# An antibody Fv against a Streptomyces acyl carrier protein

The target was an acyl carrier protein from Streptomyces: MTTPATRPIRESLVTWLTERVAAHVRKAPEEIQPTEPMSSYGLDSIGATSLLVQIEERVGRELDANVPWEYPTIDALTDFVMQLETSDSTGAV

The starting Fv, numbered sequentially along each chain: VH: QVQLQESGPGLVKPSETLSLTCAVSGYSIGSGYNWGWIRQPPGKGLEWIGSIYPGGYINYNPSLKSRVTISVDTSKNQFSLKLSSVTAADTAVYYCAGKHIVRSGFLNWGQGTLVTVSS VL: QSVLTQPPSVSAAPGQKVTISCSGSSSNIGNLDVSWYQQLPGTAPKLLIYDNNKRASGIPDRFSGSKSGTSATLGITGLQTGDEADYYCGTFDESLGWVFGGGTKLEIK

Predicted complex (target, then binder):
């Protein structure tokens, strides 16, 4: 009951991140591949910092500045956010 | 408390594959941590080899990427390193380490295991 | 050659203080968080400082961290003979992944 990791939730996060990245790099969301490095679309340090702030607001906690660099694709970053949204139920912290 | 323990052969012949396993106790490896391999040649500094992240994303040191495979076995609560085509330059103490996904540092370290590459 | 530059050694007497510097670039220390590690002889590294200036659990407050621009500093006050060790800075690099300094040997006279 408390395992929220389902396909609809993941697809929603991919869409949400894709829209944020697309806005930062000034492309349509359809041009963004979740498997490609966000930097390959021109996401720079300013965009990465802004994306991090948006993720922090979503998950309700401060995050390591490394996050958008350690998780350089939308797929990787999606999986990271899913872990954060379920971590309290696992005792990860 | 998360505890890490390396295991594997201490001697590997040149051109062969170095293979190590890290057993994790006190925590389920499937979530919450990035699990990494870091090595230290005798008398030298630390070199990050790569990390496996929750969800299965793997990040490798670019200088080693062509020779490295990192994998996880959640049923055994273990993660592993394979480094192919080794030379004497790969002789080092190999550490497994854990970094919590919300902090910037590697908090948990194994004791380290010396791997010597020698004929 | 380390991406992050540390002095090879520093020394001081018991009870005094030292600082250990770590110099990087905008692709690492300038934009990303720094951690510090103590390695006592024959042992694994031990995390002292994470997120630039936060002490790991159980680390006494005589250890401190800071950064400015592309450089980071570990401060140790009230030096004890048990502090004799190698000290490493570490950070994530935007292109290289995790990178560490070459290490600084602290010698207590």

All structures and effects on binding described here were computed, and none was measured in the laboratory.

## Heavy tyrosine 57 to phenylalanine

Swapping heavy tyrosine 57 to phenylalanine in CDR-H2 left predicted affinity about the same. Both rings packed against target Pro72 and Ala76, suggesting that the hydroxyl contributed little. Heavy Arg103 also picked up a contact with target Val93, but the starting design remained the running best.

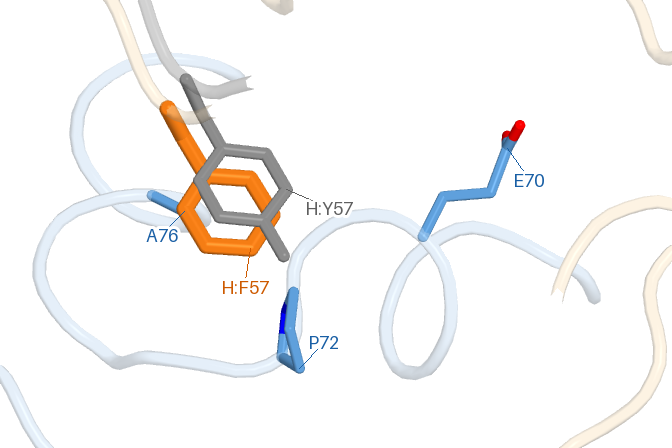
Heavy tyrosine 57 to phenylalanine, with the old side chain gray, the new one orange, and target Glu70, Pro72 and Ala76 blue. Here and below, any dashes link polar atoms that lie close in one sampled model; the text counts only contacts that most of the models share.

## Light leucine 32 to proline

Light leucine 32 to proline, in CDR-L1, was predicted to impair binding severely. Leucine had rested on target Ala65, Asn66 and Trp69, whereas the mutant could not be placed reliably on the target. Proline has less reach and constrains the backbone, and either could have disrupted this patch.

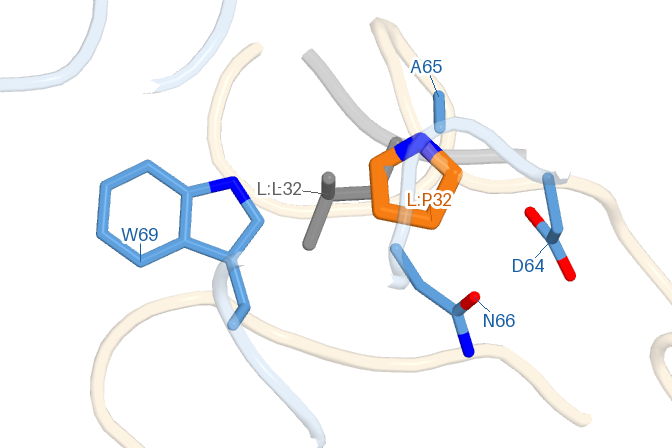
Light leucine 32 to proline, beside target Asp64, Ala65, Asn66 and Trp69.

## Light serine 95 to glycine

With light serine 95 changed to glycine, the mutant ranked level with the running best and was not kept. Neither residue made consistent contact with the target from this CDR-L3 position.

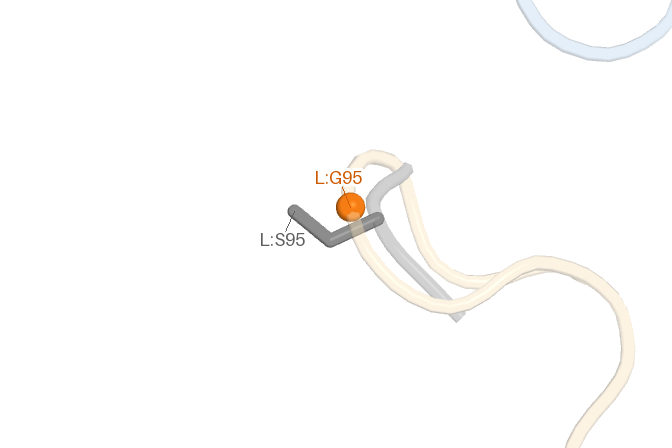
Light serine 95 to glycine, with no target residue near enough to draw.

## Light glutamate 94 to valine

Light glutamate 94 to valine was computed to be neutral and was set aside. Both side chains lay against target Trp69, so this CDR-L3 contact apparently did not depend on charge.

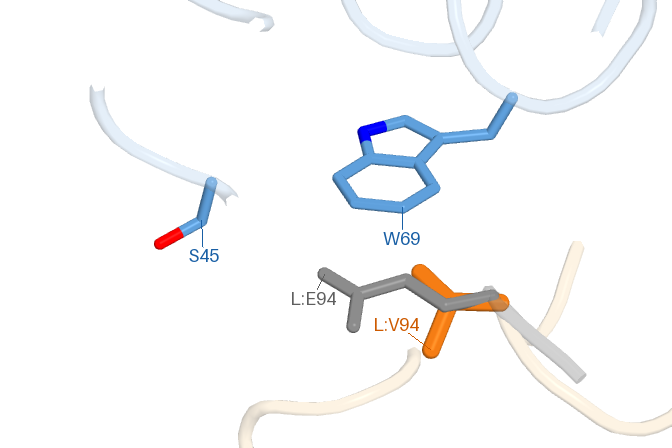
Light glutamate 94 to valine, with target Ser45 and Trp69.

## Light aspartate 33 to arginine

Predicted affinity fell steeply when light aspartate 33, in CDR-L1, was changed to arginine. The aspartate had sat near target Asp64, a pairing of like charges. Reversing the charge might have offered a salt bridge, yet the mutant had no dependable binding mode. An opposite charge was evidently not enough.

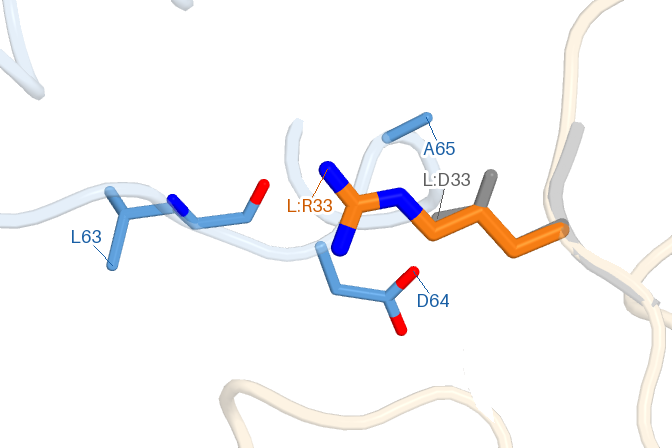
Light aspartate 33 to arginine, laid onto the earlier design's pose, with target Leu63, Asp64 and Ala65.

## Light aspartate 33 to glycine

Light aspartate 33 to glycine also ranked far worse. It removed the charge beside target Asp64, but again the model found no convincing placement. Glycine offers no side chain for packing and may have loosened the loop.

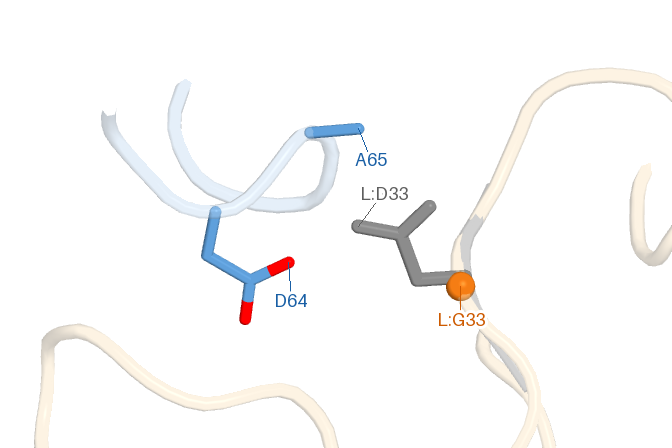
Light aspartate 33 to glycine, beside target Asp64 and Ala65.

## Heavy serine 31 to arginine

Changing heavy serine 31 to arginine in CDR-H1 made little difference to predicted binding. Serine only grazed target Gln83, and arginine extended to Thr86 and Ser87 just as lightly. The starting design was still the running best.

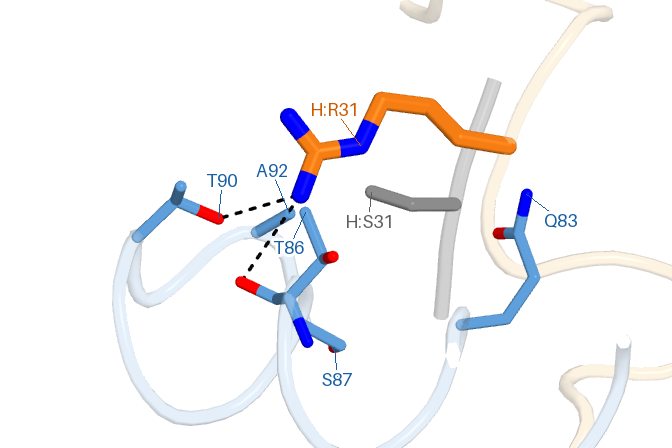
Heavy serine 31 to arginine, with target Gln83, Thr86, Ser87, Thr90 and Ala92.

## Light aspartate 33 to tryptophan

Light aspartate 33 to tryptophan was predicted to boost binding, and this mutant became the running best. Where aspartate had faced a like charge, tryptophan packed along target Glu62, Leu63 and Asp64, and its backbone hydrogen-bonded to Asp64. Heavy His100 also gained contact with target Gly91.

Arginine and glycine had removed the negative charge too, so the benefit more likely came from laying a broad, rigid ring against the target loop.

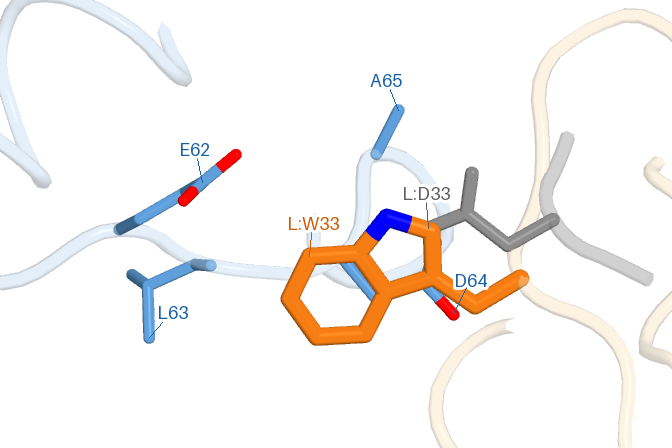
Light aspartate 33 to tryptophan, with target Glu62, Leu63, Asp64 and Ala65.

## Heavy glycine 32 to arginine

Predicted affinity rose with heavy glycine 32 to arginine in CDR-H1, and the swap was carried forward alongside light Trp33. Glycine had offered only a backbone hydrogen bond to target Gln83. Arginine preserved it, added hydrogen bonds to Ser87 and the backbone of Asp88, and packed against Ser87 and Ser89. Elsewhere, heavy Val102 met target Arg61. A hydrogen-bonding side chain plausibly suited this polar end of the target helix.

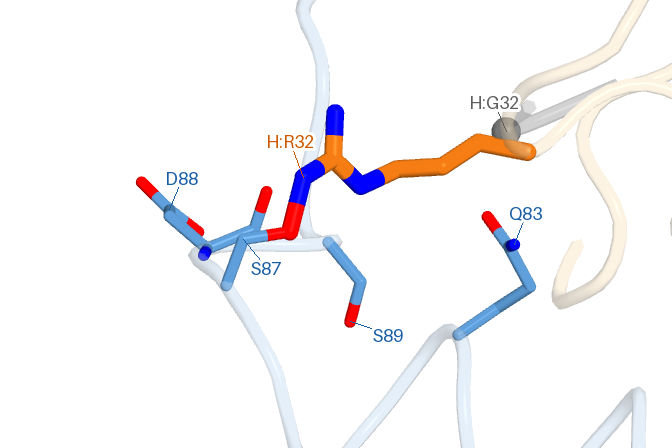
Heavy glycine 32 to arginine, with target Gln83, Ser87, Asp88 and Ser89.

## Heavy tyrosine 57 to arginine

Heavy tyrosine 57 to arginine was computed to be unfavorable. Arginine hydrogen-bonded to the backbone of target Glu70 and packed against Tyr71 and Ala76, but gave up the ring's contact with Pro72. Heavy Arg32 also lost its bond to target Asp88, and light Tyr50 parted from target Val93. Aromatic rings pack well on proline, and the new hydrogen bond apparently did not compensate.

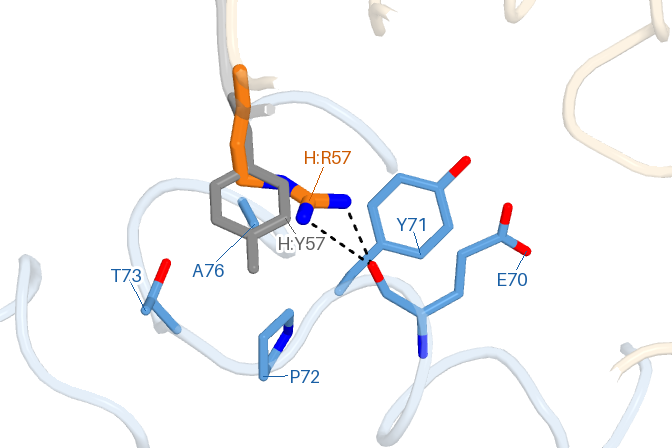
Heavy tyrosine 57 to arginine, with target Glu70, Tyr71, Pro72, Thr73 and Ala76.

## Heavy leucine 107 to methionine

The mutant with heavy leucine 107 changed to methionine ranked about the same and was not retained. Leucine in CDR-H3 had touched Val93, the target's last residue, while methionine held no lasting contact. That chain end probably contributed little.

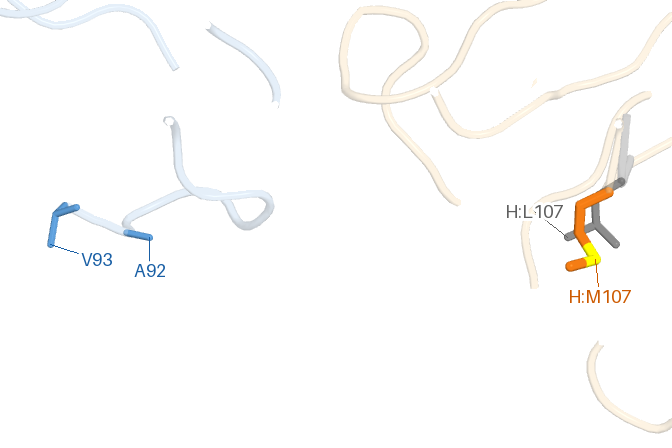
Heavy leucine 107 to methionine, near target Ala92 and Val93.

## Heavy asparagine 34 to phenylalanine

Heavy asparagine 34 to phenylalanine, in CDR-H1, was predicted to diminish binding greatly. Asparagine had hydrogen-bonded to target Tyr71, and without it the complex could not be modelled with confidence. Phenylalanine cannot make that bond and is much bulkier, so lost polarity, crowding or both could have been responsible.

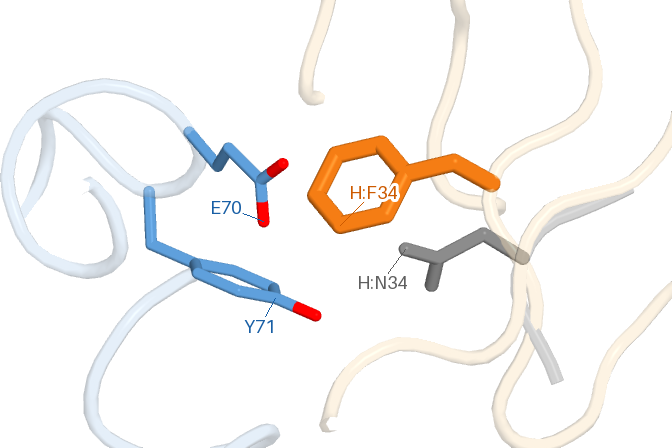
Heavy asparagine 34 to phenylalanine, with target Glu70 and Tyr71.

## Heavy tyrosine 57 to lysine

Heavy tyrosine 57 to lysine ranked far below the running best. The packing on target Pro72 and Ala76 vanished with nothing stable in its place, and heavy Arg32 lost its hydrogen bond to target Ser87. With phenylalanine tolerated and both basic residues unfavorable, this small nonpolar patch appeared to prefer a ring.

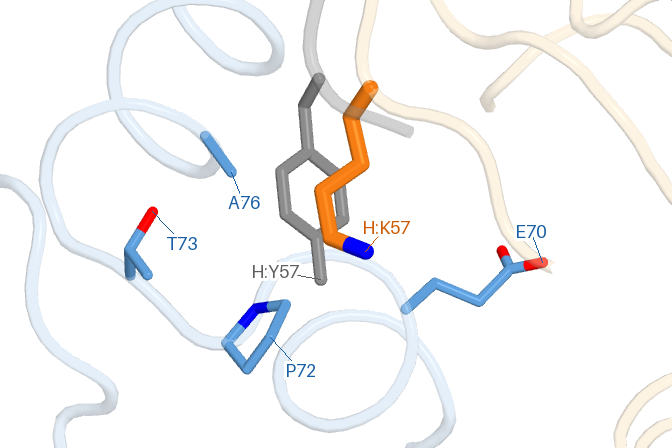
Heavy tyrosine 57 to lysine, with target Glu70, Pro72, Thr73 and Ala76.

## Light leucine 32 to methionine

Light leucine 32 to methionine was predicted to improve binding and gave a new running best. By this stage, leucine touched target Ala65 and Asn66 but no longer Trp69. Methionine reached all of them, probably because it is longer and more flexible. The gain came even though heavy Arg32 lost its bond to the backbone of target Asp88.

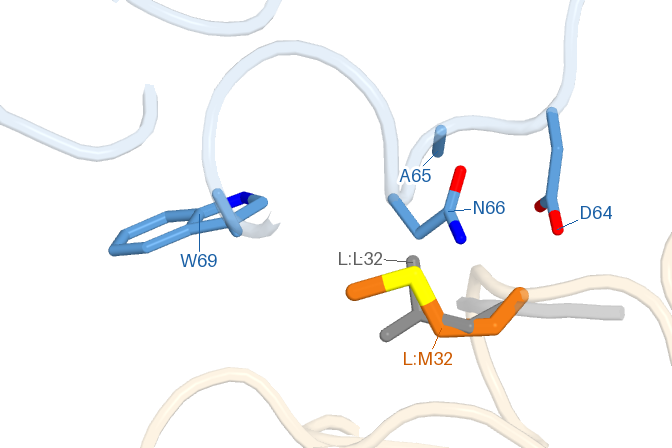
Light leucine 32 to methionine, with target Asp64, Ala65, Asn66 and Trp69.

## Heavy arginine 32 to serine

Predicted affinity held roughly steady with heavy arginine 32 to serine, so arginine stayed. Serine kept the backbone hydrogen bond to target Gln83 and traded the contacts with Ser87 for a further bond to Gln83. This suggested that the earlier gain over glycine required neither length nor charge, and that a side-chain hydrogen bond could suffice.

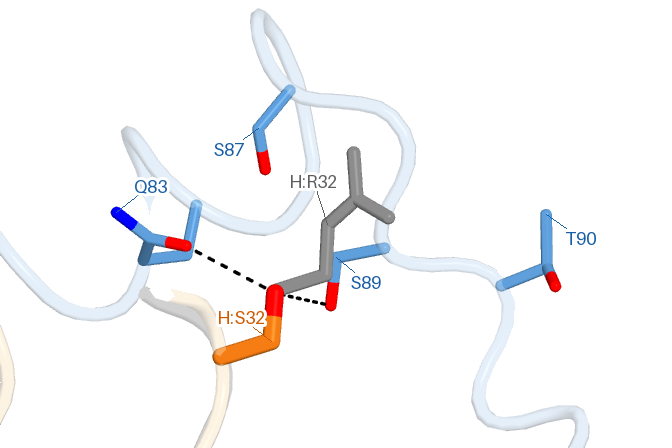
Heavy arginine 32 to serine, with target Gln83, Ser87, Ser89 and Thr90.

## Light methionine 32 to valine

Light methionine 32 to valine was computed to be strongly unfavorable. Valine retained target Asn66 but lost Ala65 and Trp69, and the Fv shifted on the target. Heavy Lys99 gained a salt bridge to target Glu70 and a hydrogen bond to Tyr71, while heavy Tyr53 gained packing on target Asp79 but lost its bond to Glu70. Heavy Arg32 lost its bonds to target Gln83 and Ser87. Like proline, valine was probably too short to span the patch.

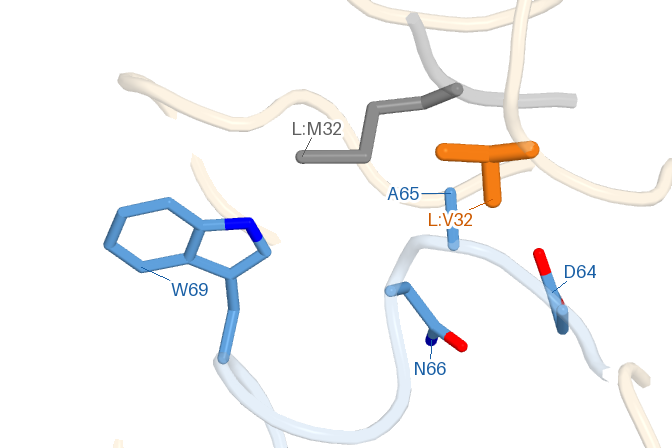
Light methionine 32 to valine, with target Asp64, Ala65, Asn66 and Trp69.

## The final design

The best design combined light aspartate 33 to tryptophan, heavy glycine 32 to arginine and light leucine 32 to methionine. It ranked far better than the start, and its interface was predicted with confidence.

Its sequence: VH: QVQLQESGPGLVKPSETLSLTCAVSGYSIGSRYNWGWIRQPPGKGLEWIGSIYPGGYINYNPSLKSRVTISVDTSKNQFSLKLSSVTAADTAVYYCAGKHIVRSGFLNWGQGTLVTVSS VL: QSVLTQPPSVSAAPGQKVTISCSGSSSNIGNMWVSWYQQLPGTAPKLLIYDNNKRASGIPDRFSGSKSGTSATLGITGLQTGDEADYYCGTFDESLGWVFGGGTKLEIK

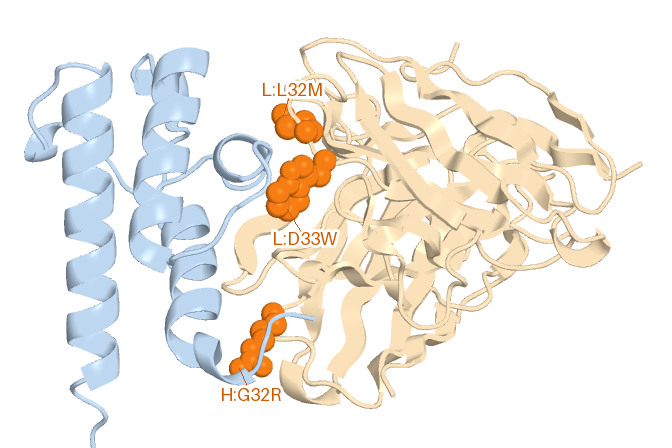
The whole final complex, with the target pale blue, the binder pale orange and the side chains that differ from the start as orange spheres.

## What the predictions favored

On the target stretch from Glu62 to Trp69, the predictions favored large packing residues from CDR-L1: tryptophan at light 33 and a long nonpolar side chain, best of all methionine, at light 32. On the heavy chain, they favored an aromatic ring at 57 over target Pro72 and Ala76, asparagine at 34 for target Tyr71, and a hydrogen-bonding side chain at 32 near target Gln83 and Ser87.

Other modelled contacts were never varied. Heavy Tyr53 and light Phe92 and Trp98 surrounded target Glu70, and heavy Ile101 covered target Phe80, Gln83 and Leu84. Heavy Arg103 remained near the like charge of target Arg61. Heavy 31 and 107 and light 94 and 95 were indifferent to the swaps tried.

The predictions argued against proline or valine at light 32, arginine or glycine at light 33, phenylalanine at heavy 34, and basic residues at heavy 57. Although this face of the target is rich in acidic residues, they favored close packing and well-placed hydrogen bonds over simply adding positive charge.